Researcher: This site on an HxlR family transcriptional regulator from bacteria poses a mixed chemical problem: helices crowded with acidic and basic side chains lie beside strands and loops offering nonpolar patches and exposed backbone. Our binder is a nanobody, and numbering is sequential along each chain.

The target: MKRLRKTYGCPVELSLDFVGGKWKTVILAWLKEAPHRYNELRARLPDISDKVLTERLKDLEMLGLITKAQAPGQPGVQLYLLTERGESLRPVLDALYAWGADMAHELKVSVGTPRPRQRRRYRQEEPEPA

The starting binder: EVQLVESGGGLVQAGGSLRLSCAASGFTISGARMYWYRQAPGKEREWVAAILFNGTIAYADSVKGRFTISRDNSKNTVYLQMNSLKPEDTAVYYCNVFVSDGGGEILAYWGQGTQVTVSS

The two are predicted to dock like this:
Amino acid sequence: MKRLRKTYGCPVELSLDFVGGKWKTVILAWLKEAPHRYNELRARLPDISDKVLTERLKDLEMLGLITKAQAPGQPGVQLYLLTERGESLRPVLDALYAWGADMAHELKVSVGTPRPRQRRRYRQEEPEPA
Amino acid sequence: EVQLVESGGGLVQAGGSLRLSCAASGFTISGARMYWYRQAPGKEREWVAAILFNGTIAYADSVKGRFTISRDNSKNTVYLQMNSLKPEDTAVYYCNVFVSDGGGEILAYWGQGTQVTVSS
């Protein structure tokens, strides 16, 4: 786990130690929607390994951004959820989502939406028939 | 003992409205983080709306603009007003709260659920 430094050149560098990297921000984005069990997060992030997911959750806990809750009557079941500090990131996470959605539209990148397998619907396209 | 009791579900035509209630006992809802979830048959449980401990309100994208969460502290009750209902909203709706036990643990409690069925 990366430890926080005593000094930073810019507040954004500190912010990135909290939320930077491929998986921490995406985990936080799902948890701002709802608390999740481990396997629910795993299902949201099919390309993450268990080792990496466990490490990222531990890092987020040590940064004070997430915590765990138990479900009475279901021993061994834990839910991850944002702390008050983690919830203070909600505007940041919403802005990242909005910016990413705009960029996906501009760059014509698919995000998060199931779509039919493209067999050839565009083949009539033509452009060149080619 | 923490208890949550949902009510207000039923059968409604598409485009209609329902108001769900979640009556709480064993804790005070002011300052508590409370959630509505729903689960359709054969699907995963899905978050719908939240009131957080600082009063922040949040909604899932699928319900934004149609659903409104609120609370009445005098009745210790949280509500979910559901307008412009679609068949996709058909599910059992659950109320949920996270409560600290004072020993550093956070406990999740759920109500029994109330069925909402939206016919086309």

Modeller: All structures and changes in binding here are predicted, not measured. At the start, the binder's CDR3 loop hydrogen-bonds backbone to backbone with target Gln70, while its Phe98 lies against target Pro35, Ala69, Leu79 and Leu81. CDR2 meets the helix carrying target Glu84 and Glu87.

Researcher: Would swapping binder Ala58 to Tyr, Gly102 to Ser and Ile106 to Leu be expected to raise or lower binding?

Modeller: Raise it, most likely, making this design the incumbent. In CDR2, Ala58 only grazed target Arg90, whereas Tyr58 spans Glu87, Arg90 and Pro91. In CDR3, Leu106 trades target Thr67 for Leu81, and position 102 makes no lasting contact either way. The pose also shifts, bringing a hydrogen bond from binder Tyr35 to target Glu87 and a salt bridge from binder Glu44 to target Arg44. No single swap can take the credit.

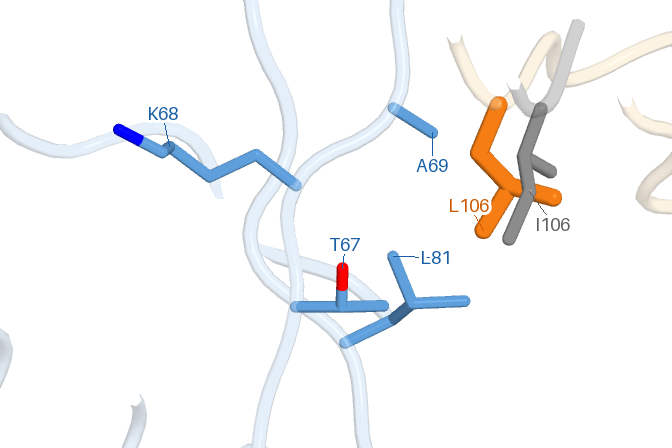
Ile106 to Leu near target Thr67, Ala69 and Leu81, with the old side chain gray, the new one orange and target residues blue. Dashes in these pictures mark polar contacts in a single prediction; only those that persist from model to model count as bonds in the text.

Researcher: If the binder carried Leu106 to Met, would binding get stronger?

Modeller: No, predicted binding stays about the same, so Leu stays. Met keeps target Ala69 and the backbone bond to Gln70 but loses Leu81, while binder Arg33 picks up target Glu84. A flexible nonpolar chain seems an adequate substitute.

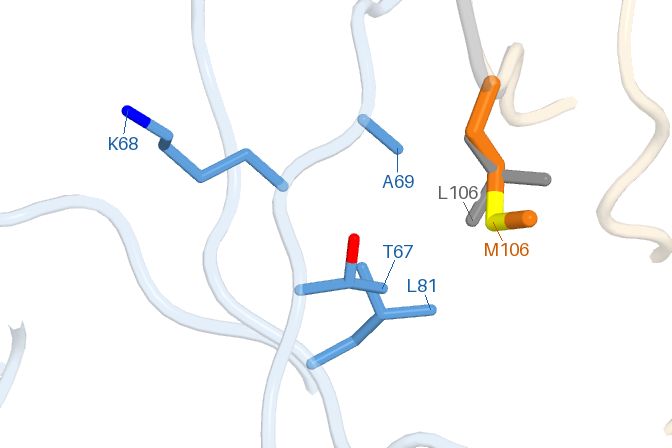
Leu106 to Met near target Ala69 and Leu81.

Researcher: Weaker or stronger: the binder with Leu106 to Phe?

Modeller: Much weaker, by prediction, with no reliable pose to inspect. The space by target Ala69 and Leu81 accepts Leu or Met, but a rigid ring may not fit while the backbone pairs with Gln70.

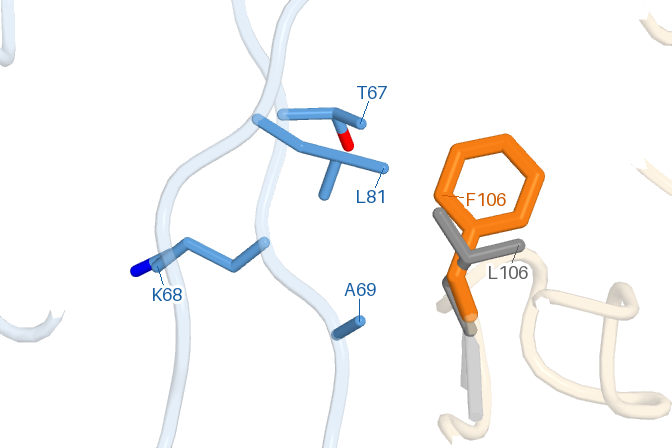
Leu106 to Phe near target Ala69 and Leu81.

Researcher: Could Ala108 to Glu cost the binder some grip?

Modeller: Yes, the modelled grip loosens, and the placement becomes uncertain. Ala108 supplies another CDR3 backbone bond to target Gln70. A longer, charged side chain may be awkward to accommodate in these largely nonpolar surroundings.

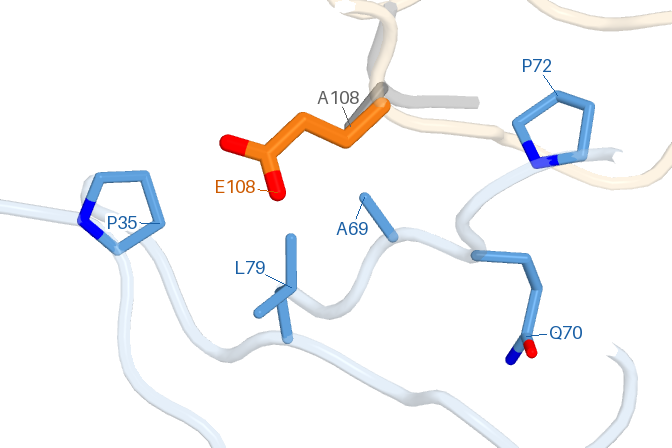
Ala108 to Glu, overlaid on the earlier pose, near target Pro35, Gln70 and Leu79.

Researcher: Is the design with Tyr35 to Phe, Leu106 to Tyr and Ala108 to Thr a weaker or stronger partner?

Modeller: Far weaker, the prediction suggests, with no dependable pose. Phe35 in CDR1 lacks the hydroxyl for bonding to target Glu87, and both residues that pair with target Gln70 grow bulkier. Any of these could be responsible.

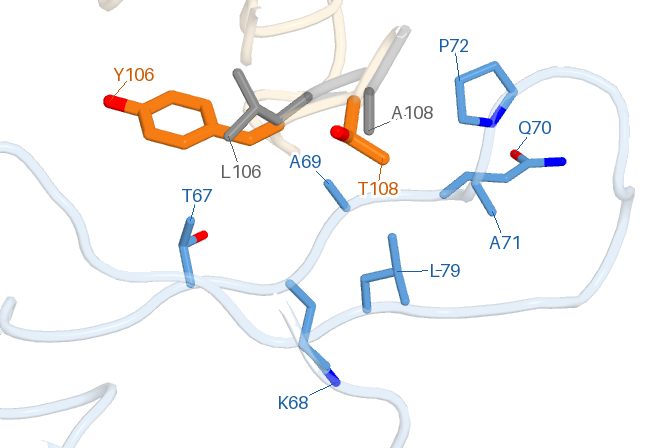
Leu106 to Tyr and Ala108 to Thr near target Ala69, Gln70 and Leu79.

Researcher: Relative to the incumbent, would Leu107 to Gly raise or lower binding?

Modeller: Lower it sharply, in the model, leaving the pose unresolved. Leu107 rests on target Pro72. Glycine removes that contact and probably slackens CDR3 right between its two backbone anchors.

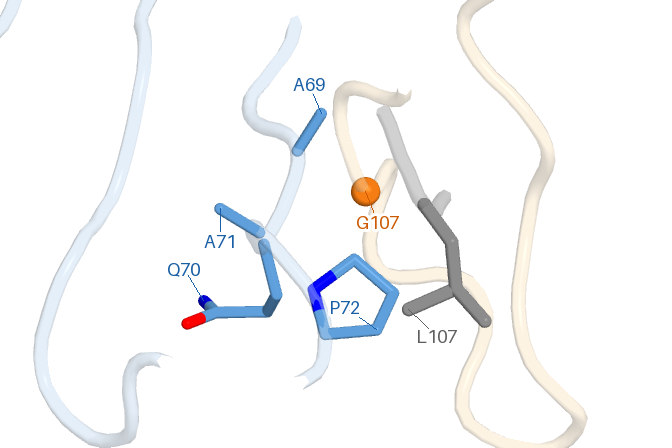
Leu107 to Gly, overlaid on the earlier pose, near target Gln70 and Pro72.

Researcher: With Arg33 to Ala, would binding get stronger?

Modeller: No, it is predicted to weaken greatly, and no clear pose emerges. Arg33 reaches from CDR1 to hydrogen-bond with the backbone of target Leu82. Alanine has neither the reach nor the donor groups, which likely explains the loss.

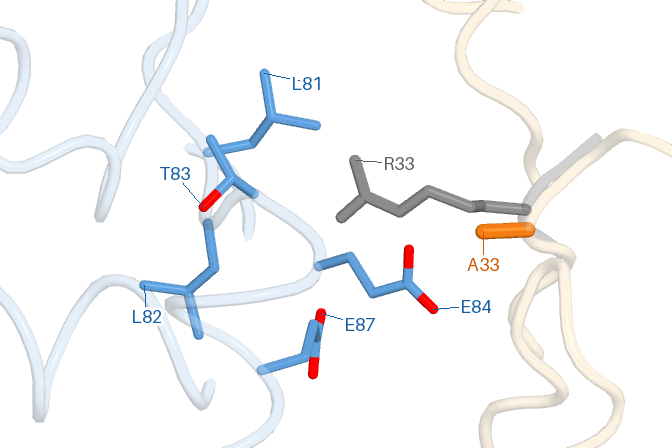
Arg33 to Ala, overlaid on the earlier pose, near target Leu82, Glu84 and Glu87.

Researcher: Weaker or stronger with Asn54 to Gly, Asn96 to Glu and Ala108 to Thr?

Modeller: Much weaker, as computed, without a trustworthy pose. Gly54 gives up a CDR2 hydrogen bond to target Glu84, Glu96 adds charge at a CDR3 position with no stable target contact, and Thr108 puts a branch beside the Gln70 pairing. Their effects cannot be separated.

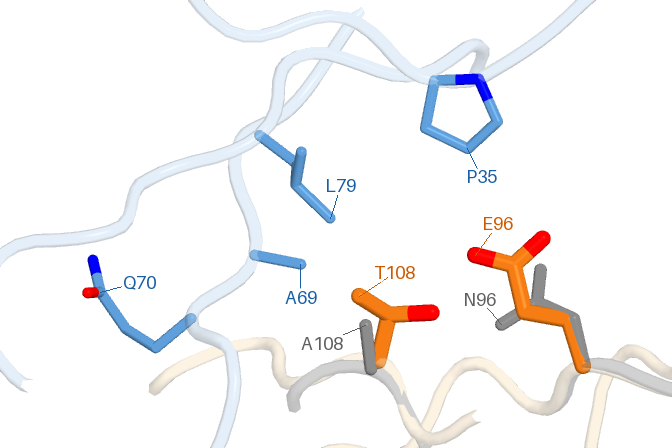
Ala108 to Thr and Asn96 to Glu, overlaid on the earlier pose, near target Pro35, Gln70 and Leu79.

Researcher: Could Glu105 to Ile cost some grip?

Modeller: No, the predicted grip tightens, and this becomes the incumbent. In CDR3, Glu105 both touched and hydrogen-bonded to target Gln70, and Ile keeps only the packing. Binder Arg33 also gains contact with target Glu84. Perhaps that hydrogen bond never repaid the cost of pulling a carboxylate partly out of water.

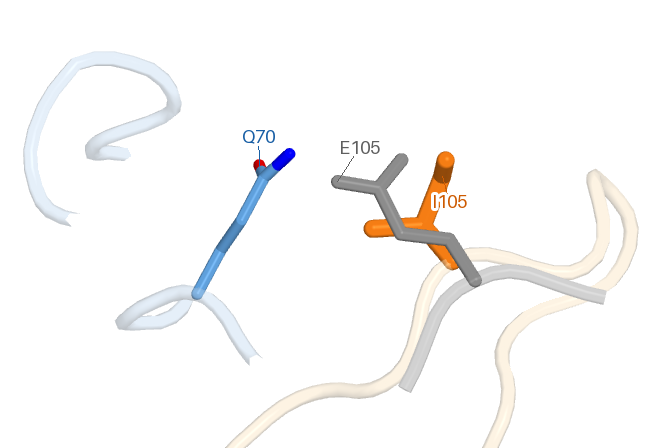
Glu105 to Ile beside target Gln70.

Researcher: Do Tyr35 to Trp, Asn54 to Ser and Tyr109 to Leu make a weaker or stronger partner?

Modeller: Far weaker, it appears from the model, which settles on no pose. Trp35 replaces the hydroxyl serving target Glu87 with a larger ring, and Leu109 removes the CDR3 ring lying on target Pro72. Asn54 has no consistent contact in this incumbent, so the other two are likelier, though unproven, causes.

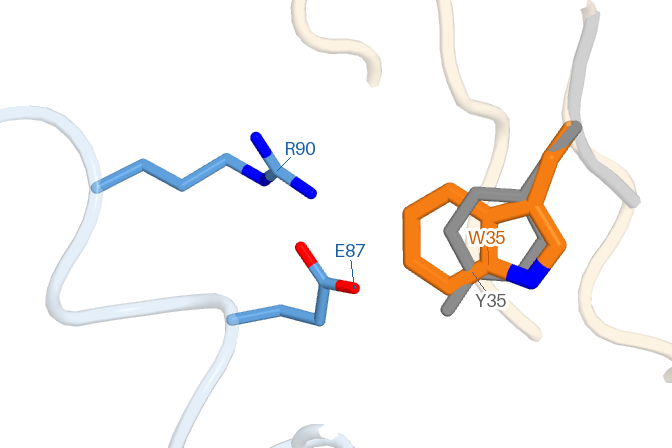
Tyr35 to Trp, overlaid on the earlier pose, near target Glu87 and Arg90.

Researcher: Would Leu52 to Tyr, Leu106 to Ile and Tyr109 to Arg raise or lower binding?

Modeller: Lower it greatly, by prediction, with the binder's position in doubt. Tyr52 might crowd target Glu84 and Glu87, where Leu sits, Ile106 might lose target Leu81, and Arg109 removes the ring on target Pro72. None is isolated here.

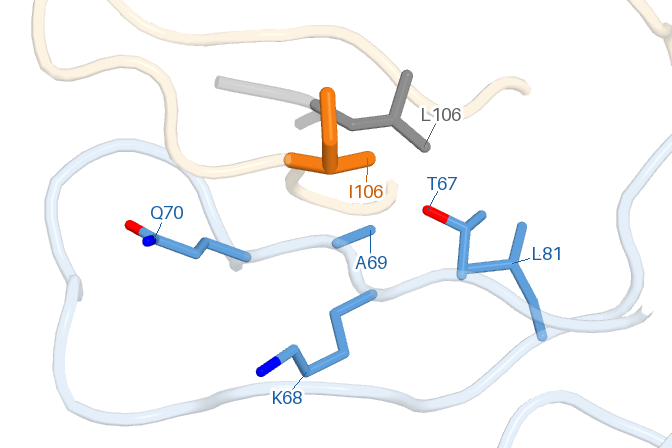
Leu106 to Ile, overlaid on the earlier pose, near target Ala69, Gln70 and Leu81.

Researcher: If Tyr58 went back to Ala, would binding get stronger?

Modeller: No, it is expected to weaken severely, with no firm pose. A methyl group cannot cover target Glu87, Arg90 and Pro91. This lone reversal shows how much the incumbent relies on Tyr58, and suggests it contributed to the first gain.

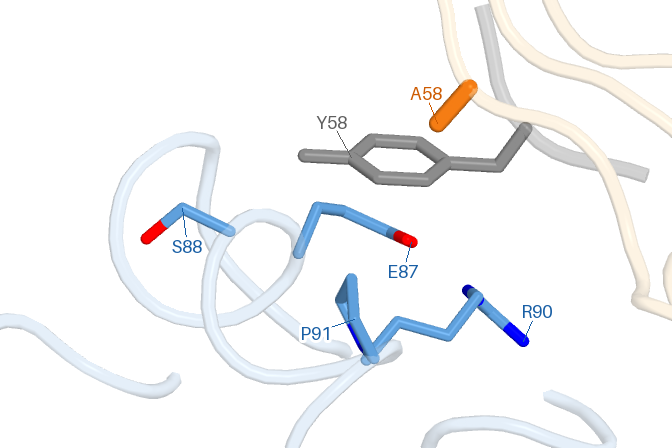
Tyr58 to Ala near target Glu87, Arg90 and Pro91.

Researcher: Weaker or stronger with Leu52 to Gly?

Modeller: Much weaker in the prediction, and the pose is unclear. Leu52 in CDR2 nestles against target Glu84 and Glu87. Even glutamates have nonpolar stems, and glycine presumably leaves them uncovered while loosening the loop.

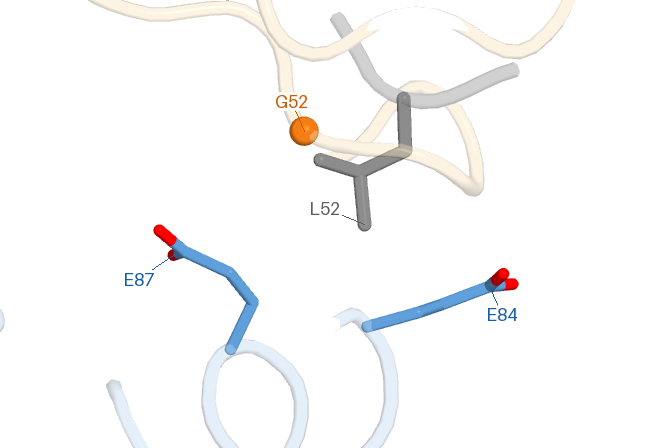
Leu52 to Gly near target Glu84 and Glu87.

Researcher: Could Asn54 to Lys cost some grip?

Modeller: No, the computed grip tightens, so Lys54 joins the incumbent. Asn made no lasting contact, and Lys just brushes target Glu84. No salt bridge appears, but a positive charge near that acid may offer some looser attraction.

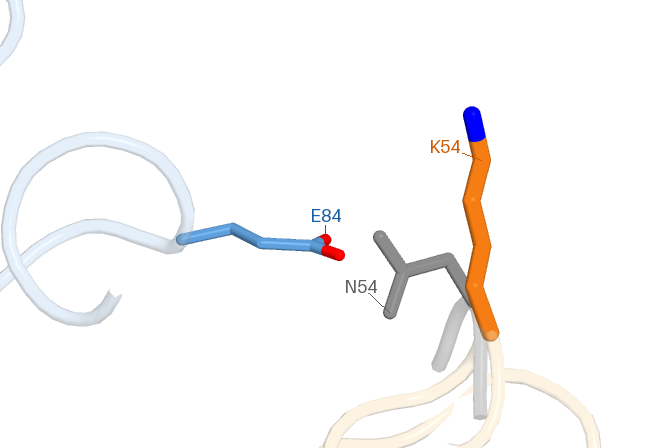
Asn54 to Lys near target Glu84.

Researcher: Is the Tyr35 to Arg design a weaker or stronger partner?

Modeller: Far weaker, according to the model. Arg35 forms a salt bridge with target Glu87, but also comes close to target Arg90. That repulsion, with the loss of the ring's packing, probably outweighs the bridge. Neutral Tyr bonds to the acid without repelling its neighbour.

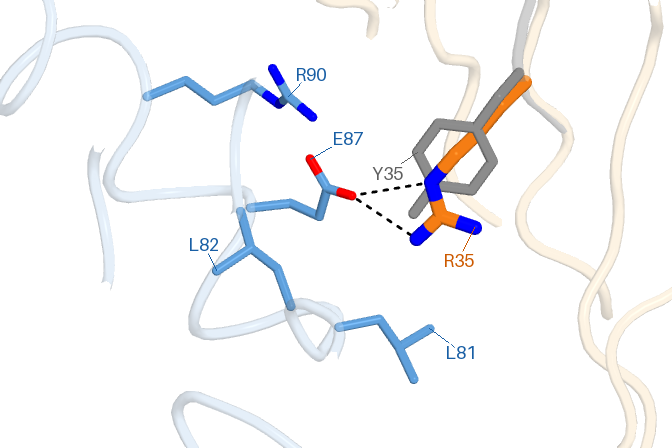
Tyr35 to Arg near target Glu87 and Arg90.

Researcher: Would Tyr58 to Asn raise or lower binding?

Modeller: Lower it, most likely. Asn still touches target Arg90 but loses Glu87 and Pro91, so it seems too small to cover the patch.

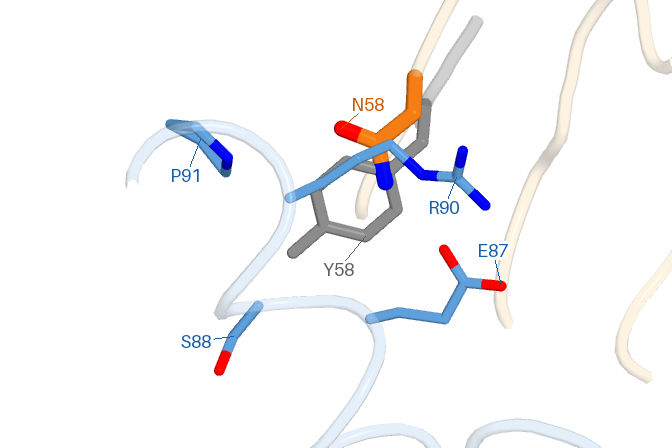
Tyr58 to Asn near target Glu87, Arg90 and Pro91.

Researcher: With Phe53 to Gln, would binding get stronger?

Modeller: Yes, it is predicted to strengthen, and Gln53 is carried forward. Phe in CDR2 lay against target Glu84, which Gln only skims, so contacts don't explain the gain. A polar side chain may simply suit this charged edge better.

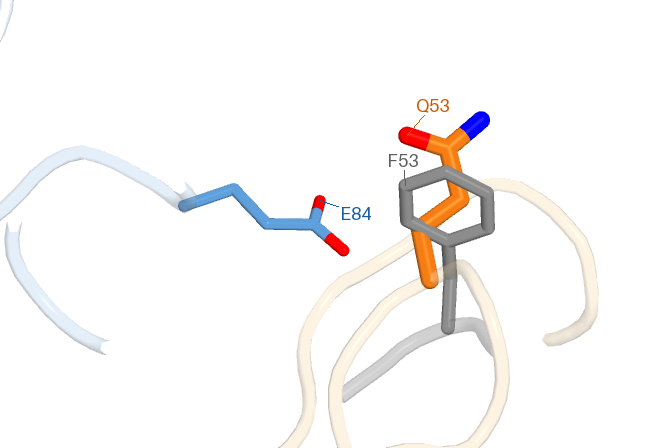
Phe53 to Gln near target Glu84.

Researcher: Weaker or stronger with Tyr58 to Lys?

Modeller: Much weaker, by prediction. Lys keeps target Glu87 but loses Arg90 and Pro91, and a new salt bridge from binder Arg33 to Glu87 does not rescue it. As with Ala and Asn, the missing broad ring is the likely cause.

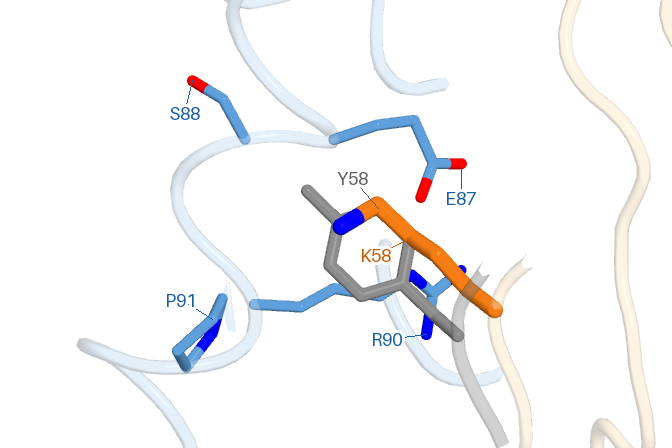
Tyr58 to Lys near target Glu87, Arg90 and Pro91.

Researcher: Which design comes out best overall?

Modeller: The one carrying Gln53, Lys54, Tyr58, Ser102, Ile105 and Leu106. It is predicted to bind far better than the start, though its modelled interface is only moderately certain.

Its sequence: EVQLVESGGGLVQAGGSLRLSCAASGFTISGARMYWYRQAPGKEREWVAAILQKGTIYYADSVKGRFTISRDNSKNTVYLQMNSLKPEDTAVYYCNVFVSDSGGILLAYWGQGTQVTVSS

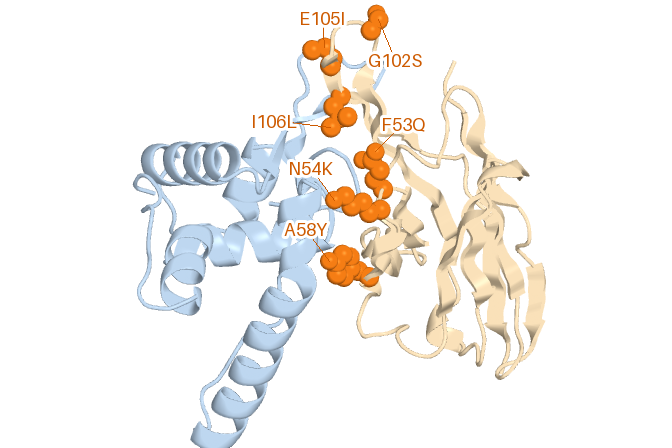
The final complex, with the target pale blue, the binder pale orange and side chains that differ from the start as orange spheres.

Researcher: What does this target want from a binder?

Modeller: Along the strand, the predictions favor keeping binder positions 106 and 108 paired with the backbone of target Gln70, with Leu or Met at 106, small Ala at 108, and nonpolar Ile105 and Leu107 alongside. Binder Phe98 and Tyr109 supply further packing, though neither is tested alone.

Around the helix, they favor binder Tyr58 across target Glu87, Arg90 and Pro91, Tyr35 bonding to Glu87, Leu52 against the two glutamates, and Arg33 reaching the backbone of target Leu82. Near target Glu84, they prefer polar Gln at binder position 53 and positive Lys at 54.

They argue against Phe at binder position 106, Glu at 108, and stripping the side chain from 33, 52, 58 or 107. They also disfavor positive charge at 35 or 58, where a residue drawn to target Glu87 must live beside Arg90.